Side-chain swaps in a minibinder designed against CbiX

The target was the cobalamin biosynthesis protein CbiX from Clostridia.

Target sequence: MEKGLLIIAHGSRVEETKEVVEKVAEKIRVLGHYKDVKTAFMEFNDPAISTAIEYFVKEGIFEITAVPMFLFEGIHIREDIPQIFEKEKEKYPEDSVKIL

Starting binder sequence: GKKEEKIEEAIDFLESEFGDDEDDKKTAEKMVNIIQSFDDNGLFEEEENRQKLAEKFYEVIKDEDDPEGKEKFKEAAMYIIIIIIILFQ

Modelled complex:
Amino acid sequence: MEKGLLIIAHGSRVEETKEVVEKVAEKIRVLGHYKDVKTAFMEFNDPAISTAIEYFVKEGIFEITAVPMFLFEGIHIREDIPQIFEKEKEKYPEDSVKIL
Amino acid sequence: GKKEEKIEEAIDFLESEFGDDEDDKKTAEKMVNIIQSFDDNGLFEEEENRQKLAEKFYEVIKDEDDPEGKEKFKEAAMYIIIIIIILFQ
């Protein structure tokens, strides 16, 4: 099964913060463990989580490992992520998208 | 094996990136000690403990006075945590 990695950040009005998240994503991408690596943001930056999942599905990637990167700004928001994923999976046929 | 090699690479990364300044070296050493402790006790095998790694790094990094240094430690912590998650998933 083709696998994708979704790195989830809180987001920031400071553009440099998005650049750090994307640099980390690129470091992971060159390791070659995943068919594709995408970033998504809960606030302020594009793309949103729903958009990133849509792109994975369009690429034929249906098994997605999700990793929150909320070390210092979004630790409490981490608890919201499971609920977001349950809502996103409802948009797709039963068991067609797996988020780990 | 491959897990041991990747954990050692993470430790080498911290020591290499932050070895020039004495205060950075102390912070990096604390992070290395956390990684070694988790590995020595088999803690990375459980998902809950991998999250606790992030919390431990936060406790070390939050006291960093230099904003530029703090951001570099955050970047390093993010990278290492993701590597650990991928490796043990």
């Amino acid at each position: 099964m083709e696998k994708g990695l979704l790195i989830i950040a809180h987001g920031s009005r400071v553009e440099e913060t998005k650049e750090v998240v994307e640099k980390v994503a690129e470091k992971i991408r060159v390791l070659g463990h995943y068919k594709d690596v995408k970033t998504a943001f809960m606030e302020f930056n594009d793309p949103a989580i729903s958009t990133a999942i849509e792109y994975f599905v369009k690429e034929g990637i249906f098994e997605i490992t999700a990793v929150p990167m909320f070390l210092f700004e979004g630790i409490h928001i981490r608890e919201d992520i499971p609920q977001i994923f349950e809502k996103e999976k409802e948009k797709y046929p039963e068991d067609s998208v797996k988020i780990l | 094996g491959k897990k041991e090699e990747k954990i050692e690479e993470a430790i080498d990364f911290l020591e290499s990136e932050f070895g020039d300044d004495e205060d950075d070296k102390k912070t990096a050493e604390k992070m290395v000690n956390i990684i070694q402790s988790f590995d020595d006790n088999g803690l990375f095998e459980e998902e809950e403990n991998r999250q606790k790694l992030a919390e431990k790094f936060y406790e070390v990094i939050k006291d960093e006075d230099d904003p530029e240094g703090k951001e570099k430690f955050k970047e390093a912590a993010m990278y290492i945590i993701i590597i650990i998650i991928i490796l043990f998933q």

All structures and binding effects described here were computed, and none should be taken as a laboratory result.

Round 1 made the swaps E55K/M78G, and predicted affinity rose. Binder residue 55, in helix 3, had no steady target contact as either Glu or Lys. In helix 4, Met78 had packed against the target's Met69 and Leu71, whereas Gly78 only grazed them and Val24. Binder Glu75 gained packing on target Lys23, Ile81 lost its packing on Leu71, and Glu71 came near the like-charged target Glu19. Removing a side chain may have let the helix settle differently, but neither swap could be credited alone. This design became the reference, the best so far and the basis for further swaps.

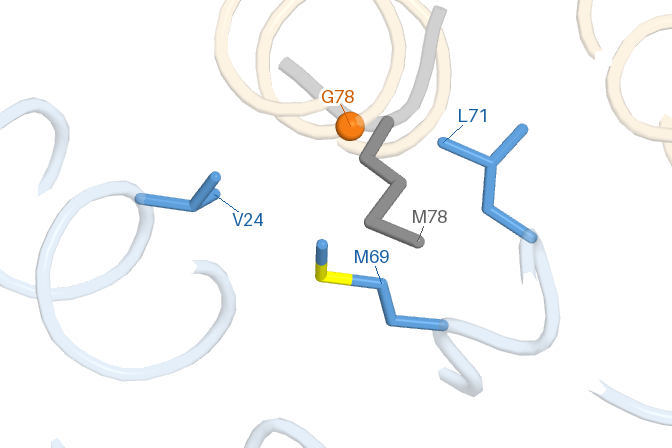
M78G beside target Val24, Met69 and Leu71, with the old side chain gray, the new one orange and the target's residues blue. The close-ups each come from a single predicted structure, whose polar contacts are dashed; the discussion ignores those that don't recur across predictions.

Round 2, Y79L/I86F, was expected to reduce affinity sharply. In the reference, these helix 4 residues lay on largely nonpolar surfaces, Tyr79 on the target's Lys27 and Ile28, and Ile86 on its Leu5. The variant could not be placed reliably on the target, so the loss could not be traced to either swap. Both were dropped.

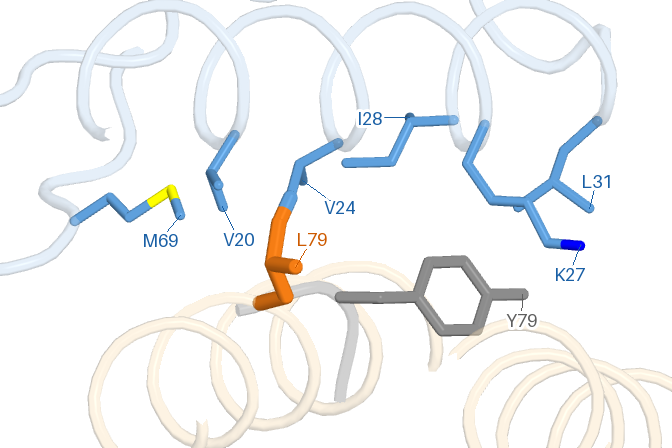
Y79L among target Val20, Val24, Lys27, Ile28, Leu31 and Met69.

In round 3, E47M made the binder far less likely to bind, by the model, and was discarded. Glu47, in helix 3, had held no steady contact with the target, yet methionine there left the binding position uncertain. The contacts did not explain the loss.

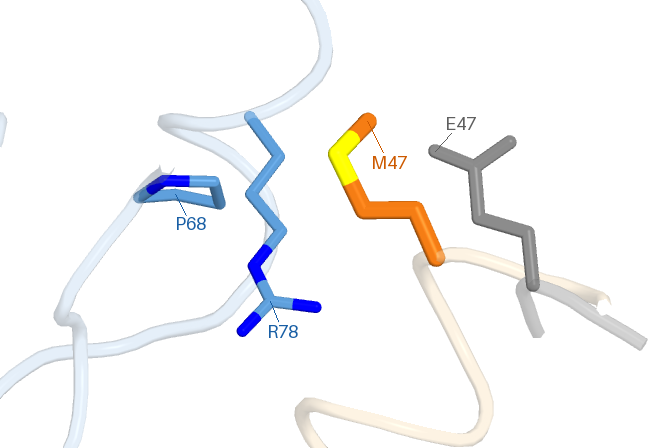
E47M laid onto the reference pose, near target Pro68 and Arg78.

Round 4 tried K74V/I81K in helix 4, which was computed to be unfavorable. The binder took a different pose. Lys74 had packed on target Phe72, while Val74 met Val20 and Phe70. Ile81 had only brushed target Leu71, while Lys81 hydrogen-bonded to the backbone of Pro68. A charge beside this nonpolar patch may have been costly, although the swaps were not separated. Neither was kept.

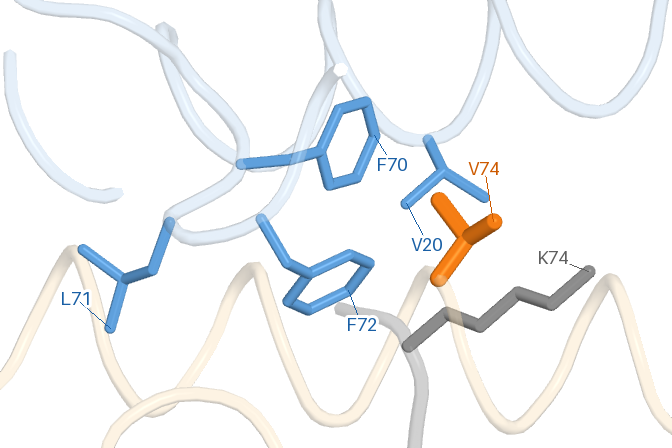
K74V with target Val20, Phe70, Leu71 and Phe72.

With F57R in round 5, predicted affinity fell steeply. Binder Phe57, in helix 3, had no lasting target contact, and the arginine variant gave no trustworthy pose. Replacing an aromatic ring with a charge may have disturbed the binder's own fold. Phe57 stayed.

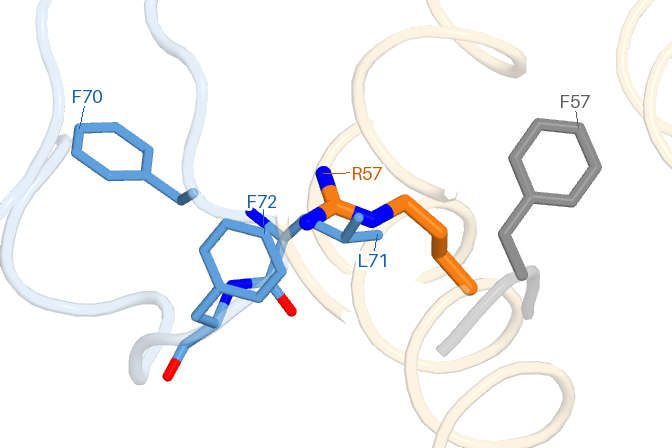
F57R laid onto the reference pose, near target Phe70, Leu71 and Phe72.

Round 6, Q89M, left predicted affinity essentially unchanged. The binder's terminal Gln89 had skimmed target Thr65, Ala66 and Leu100, whereas Met89 packed on Val67. The pose shifted, bringing binder Glu9 into packing and hydrogen bonding with target His33, and binder Phe13 onto Lys27. In exchange, Glu75 lost its packing and salt bridge with target Lys23, and Tyr79 left Ile28. Gains and losses apparently cancelled, and the reference stood.

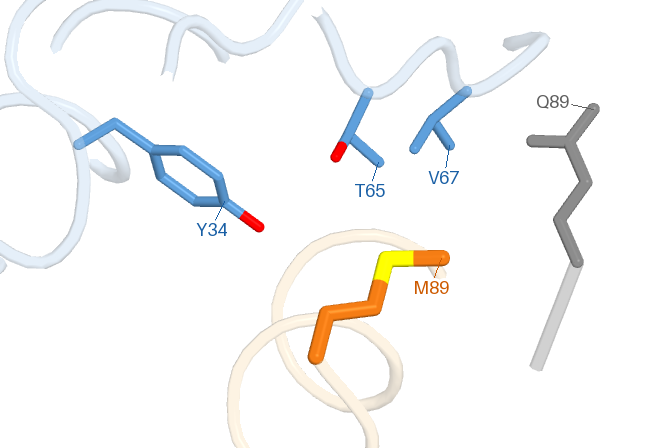
Q89M with target Tyr34, Thr65 and Val67, the old binder laid onto the new pose.

In round 7, I86E was expected to reduce affinity. Binder Ile86 had rested on target Leu5, and with glutamate there the model found no convincing placement. A carboxylate is costly to strip of water and probably suited this nonpolar site poorly. The swap was set aside.

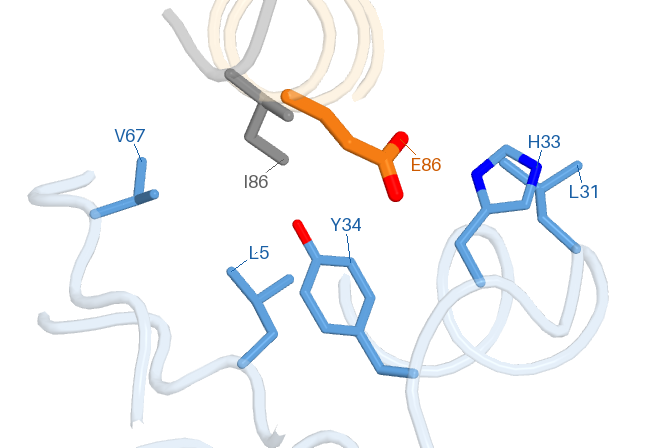
I86E near target Leu5, Leu31, His33, Tyr34 and Val67.

Predicted affinity fell with E75L in round 8. Glu75, in helix 4, had packed on the target's Val20 and Lys23 and formed a salt bridge with that lysine. Leu75 packed on Lys23, Val24 and Lys27 but could not pair with a charge. A surface bearing these lysines seemed to prefer an acid to a purely nonpolar group, and Glu75 was retained.

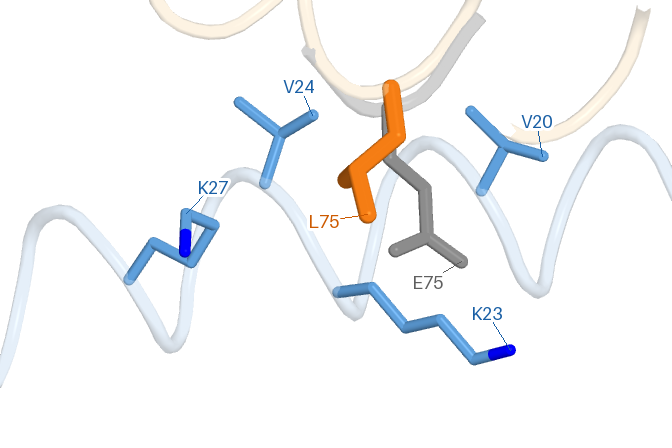
E75L against target Val20, Lys23, Val24 and Lys27.

Round 9 combined Q51Y/I86F, and the model judged the binder less likely to bind. In helix 3, Gln51 had packed on target Arg78, whereas Tyr51 lay on Phe70. Phe86 gave up the isoleucine's contact with target Leu5 for Val67, Pro68 and Phe70, and binder Leu87 reached target Tyr34. The new nonpolar packing apparently did not make up for what it displaced, and the pair was not carried forward.

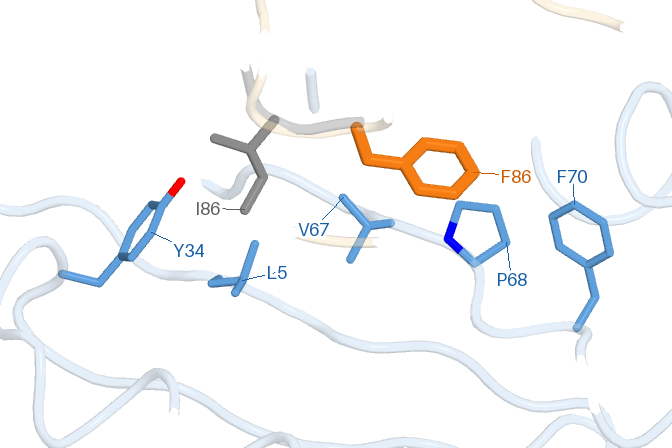
I86F with target Leu5, Tyr34, Val67, Pro68 and Phe70.

Round 10, Y58M/Y79I, was computed to be strongly unfavorable. Binder Tyr58, in helix 3, had lightly touched target Leu71, and Tyr79 had covered Lys27 and Ile28. Without the tyrosines, no dependable pose emerged. As in round 2, a large predicted loss accompanied an aliphatic residue at 79, suggesting that the broad ring mattered, though a second swap clouded both cases. The reference was unchanged.

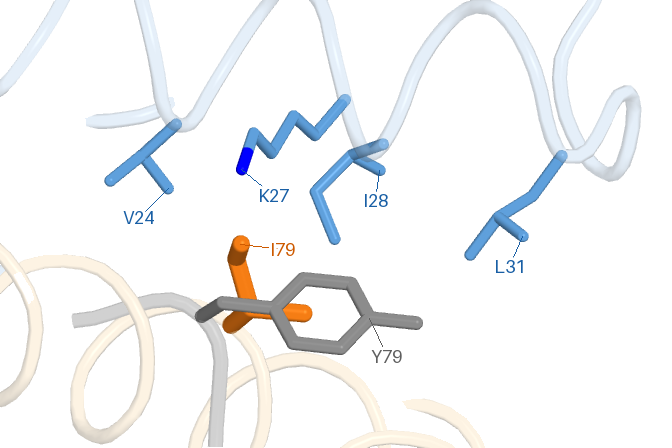
Y79I beside target Val24, Lys27, Ile28 and Leu31.

Round 11 tested I86F alone, and predicted affinity dropped sharply. Where binder Ile86 had packed on target Leu5, phenylalanine left the complex poorly defined. The rigid ring probably did not fit there, consistent with its lying elsewhere in round 9, where the predicted loss was smaller alongside Tyr51. This swap could also have accounted for round 2 by itself, which weakened the case for Tyr79. Ile86 remained.

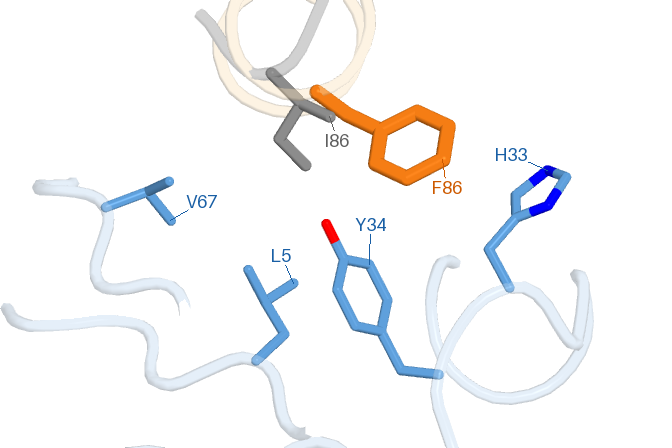
I86F near target Leu5, His33, Tyr34 and Val67.

In round 12, Q51K was expected to reduce affinity. Binder Gln51 had packed on target Arg78, but Lys51 made only glancing contact with Glu73 and Ile77. Repulsion between lysine and arginine was a plausible cause, and new packing of binder Ala54 on target Phe72 did not compensate. Glutamine was kept.

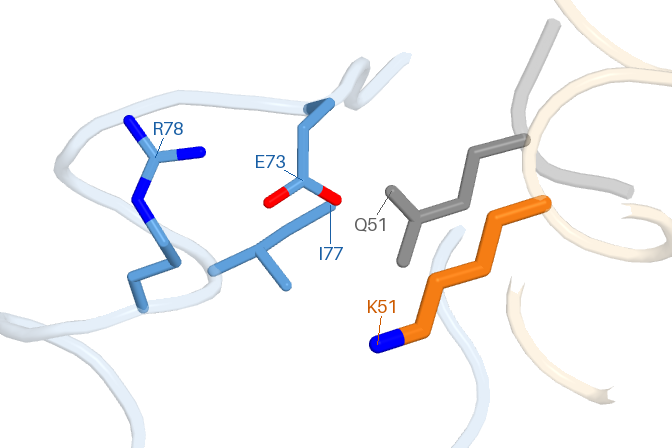
Q51K near target Glu73, Ile77 and Arg78.

Round 13 introduced E71K, and predicted affinity rose. Glu71, in helix 4, had packed on target Val20 and formed a salt bridge with Lys23, but it also sat close to the negative Glu19. Lys71 formed a salt bridge with Glu19 and packed on Glu16, so turning repulsion into attraction was the likely benefit. Binder Lys74 gained packing on target Val20, and Tyr79 on Leu31. Glu75 lost its salt bridge to Lys23, showing that this pairing was dispensable here and might not fully explain round 8. The variant became the reference.

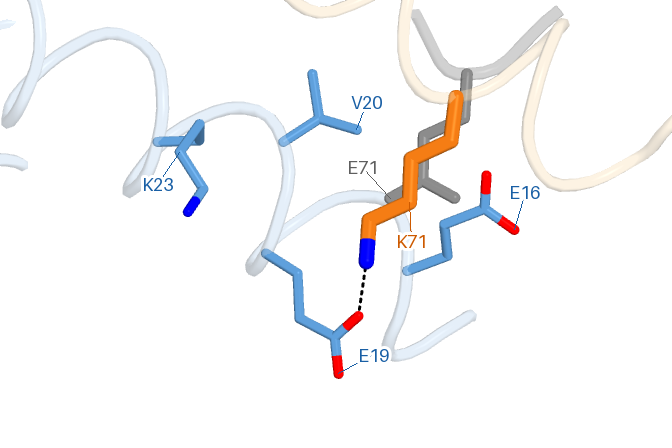
E71K with target Glu16, Glu19, Val20 and Lys23.

With E47F in round 14, the binder was much less likely to bind, by the model. Binder Glu47 had just reached target Arg78, whereas Phe47 packed on Phe72 and Glu73 in a different pose. Since methionine had also been strongly disfavored, an acid near Arg78 may have helped orient helix 3, though so faint a contact was thin evidence. The swap was rejected.

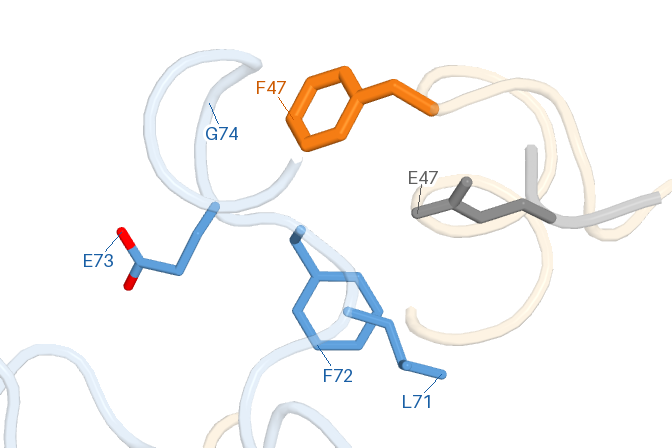
E47F with target Leu71, Phe72, Glu73 and Gly74, the old binder laid onto the new pose.

Round 15, R50Q, was computed to be favorable. Arg50, in helix 3, had made no steady target contact, and Gln50 only brushed the target's Phe70 and Arg78. The clearer changes lay elsewhere: binder Gln51 packed on target Phe70 and hydrogen-bonded to the backbone of Ile75, while binder Tyr58 packed on Leu71. Removing a positive charge near Arg78 may have let helix 3 sit closer. This design became the reference.

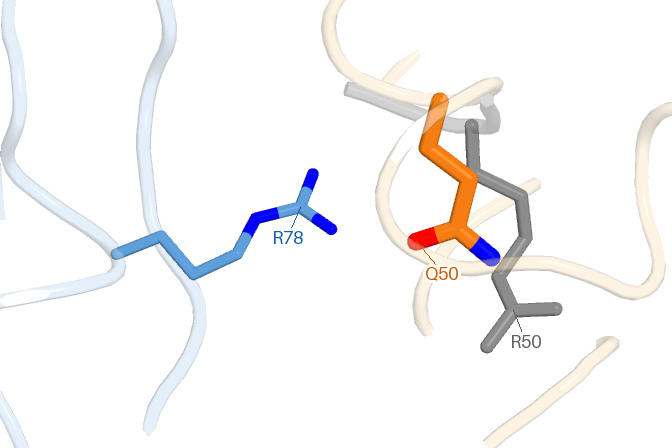
R50Q near target Arg78.

In round 16, A54G lowered predicted affinity greatly. Ala54, in helix 3, had packed on target Phe70, but Gly54 held no steady contact and the pose changed. The methyl group probably supplied a close fit against the ring, and glycine may also have loosened the helix. Alanine was retained.

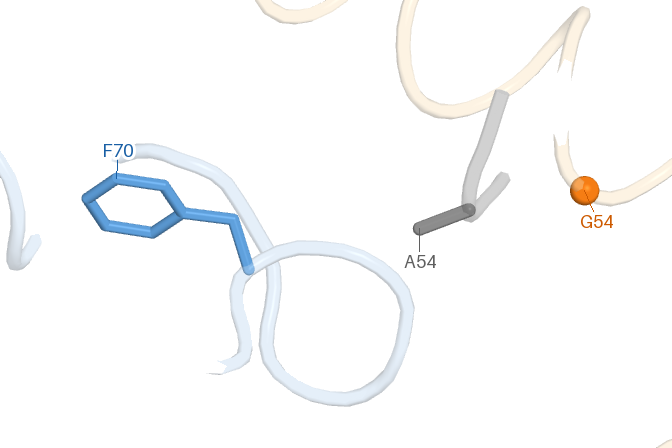
A54G beside target Phe70.

The best design was that of round 15, carrying R50Q/E55K/E71K/M78G. It was predicted to bind far better than the starting design, and its interface was modelled with confidence.

Final binder sequence: GKKEEKIEEAIDFLESEFGDDEDDKKTAEKMVNIIQSFDDNGLFEEEENQQKLAKKFYEVIKDEDDPEGKKKFKEAAGYIIIIIIILFQ

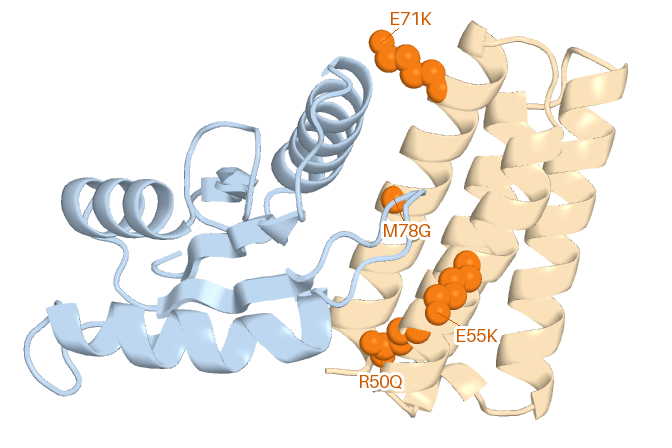
The whole final complex, with the target pale blue, the binder pale orange and the side chains that differ from the start as orange spheres.

The predictions favored a binder that covered this target's nonpolar surface with closely fitting side chains. On helix 4, Ile82 packed on the target's Ile28, Val67 and Met69, Ile85 on Val67, Pro68 and Phe70, and Ile86 on Leu5 and Tyr34. Position 86 preferred isoleucine to an acid or an aromatic ring. Tyr79 spanned target Lys27, Ile28 and Leu31, although it was never tested alone, and Gly78 was favored only in company with Lys55. On helix 3, the small Ala54 and neutral Gln51 met target Phe70, with Gln51 also bonding to the backbone of Ile75. Tyr58 packed on target Leu71 and Phe72 and hydrogen-bonded to the backbone of Phe70.

Around that core, the predictions favored complementary charge. Binder Lys71 and Lys74 paired with target Glu19 and Glu16, respectively, and Glu75 lay against Val20 and Lys23. Near target Arg78, the preferred binder residues were glutamine at 50 and 51 and glutamate at 47, which made a backbone hydrogen bond with that arginine. The model's results argued against an acid at 71, positive charge at 50, 51 or 57, large nonpolar side chains at 47, leucine at 75 and glycine at 54.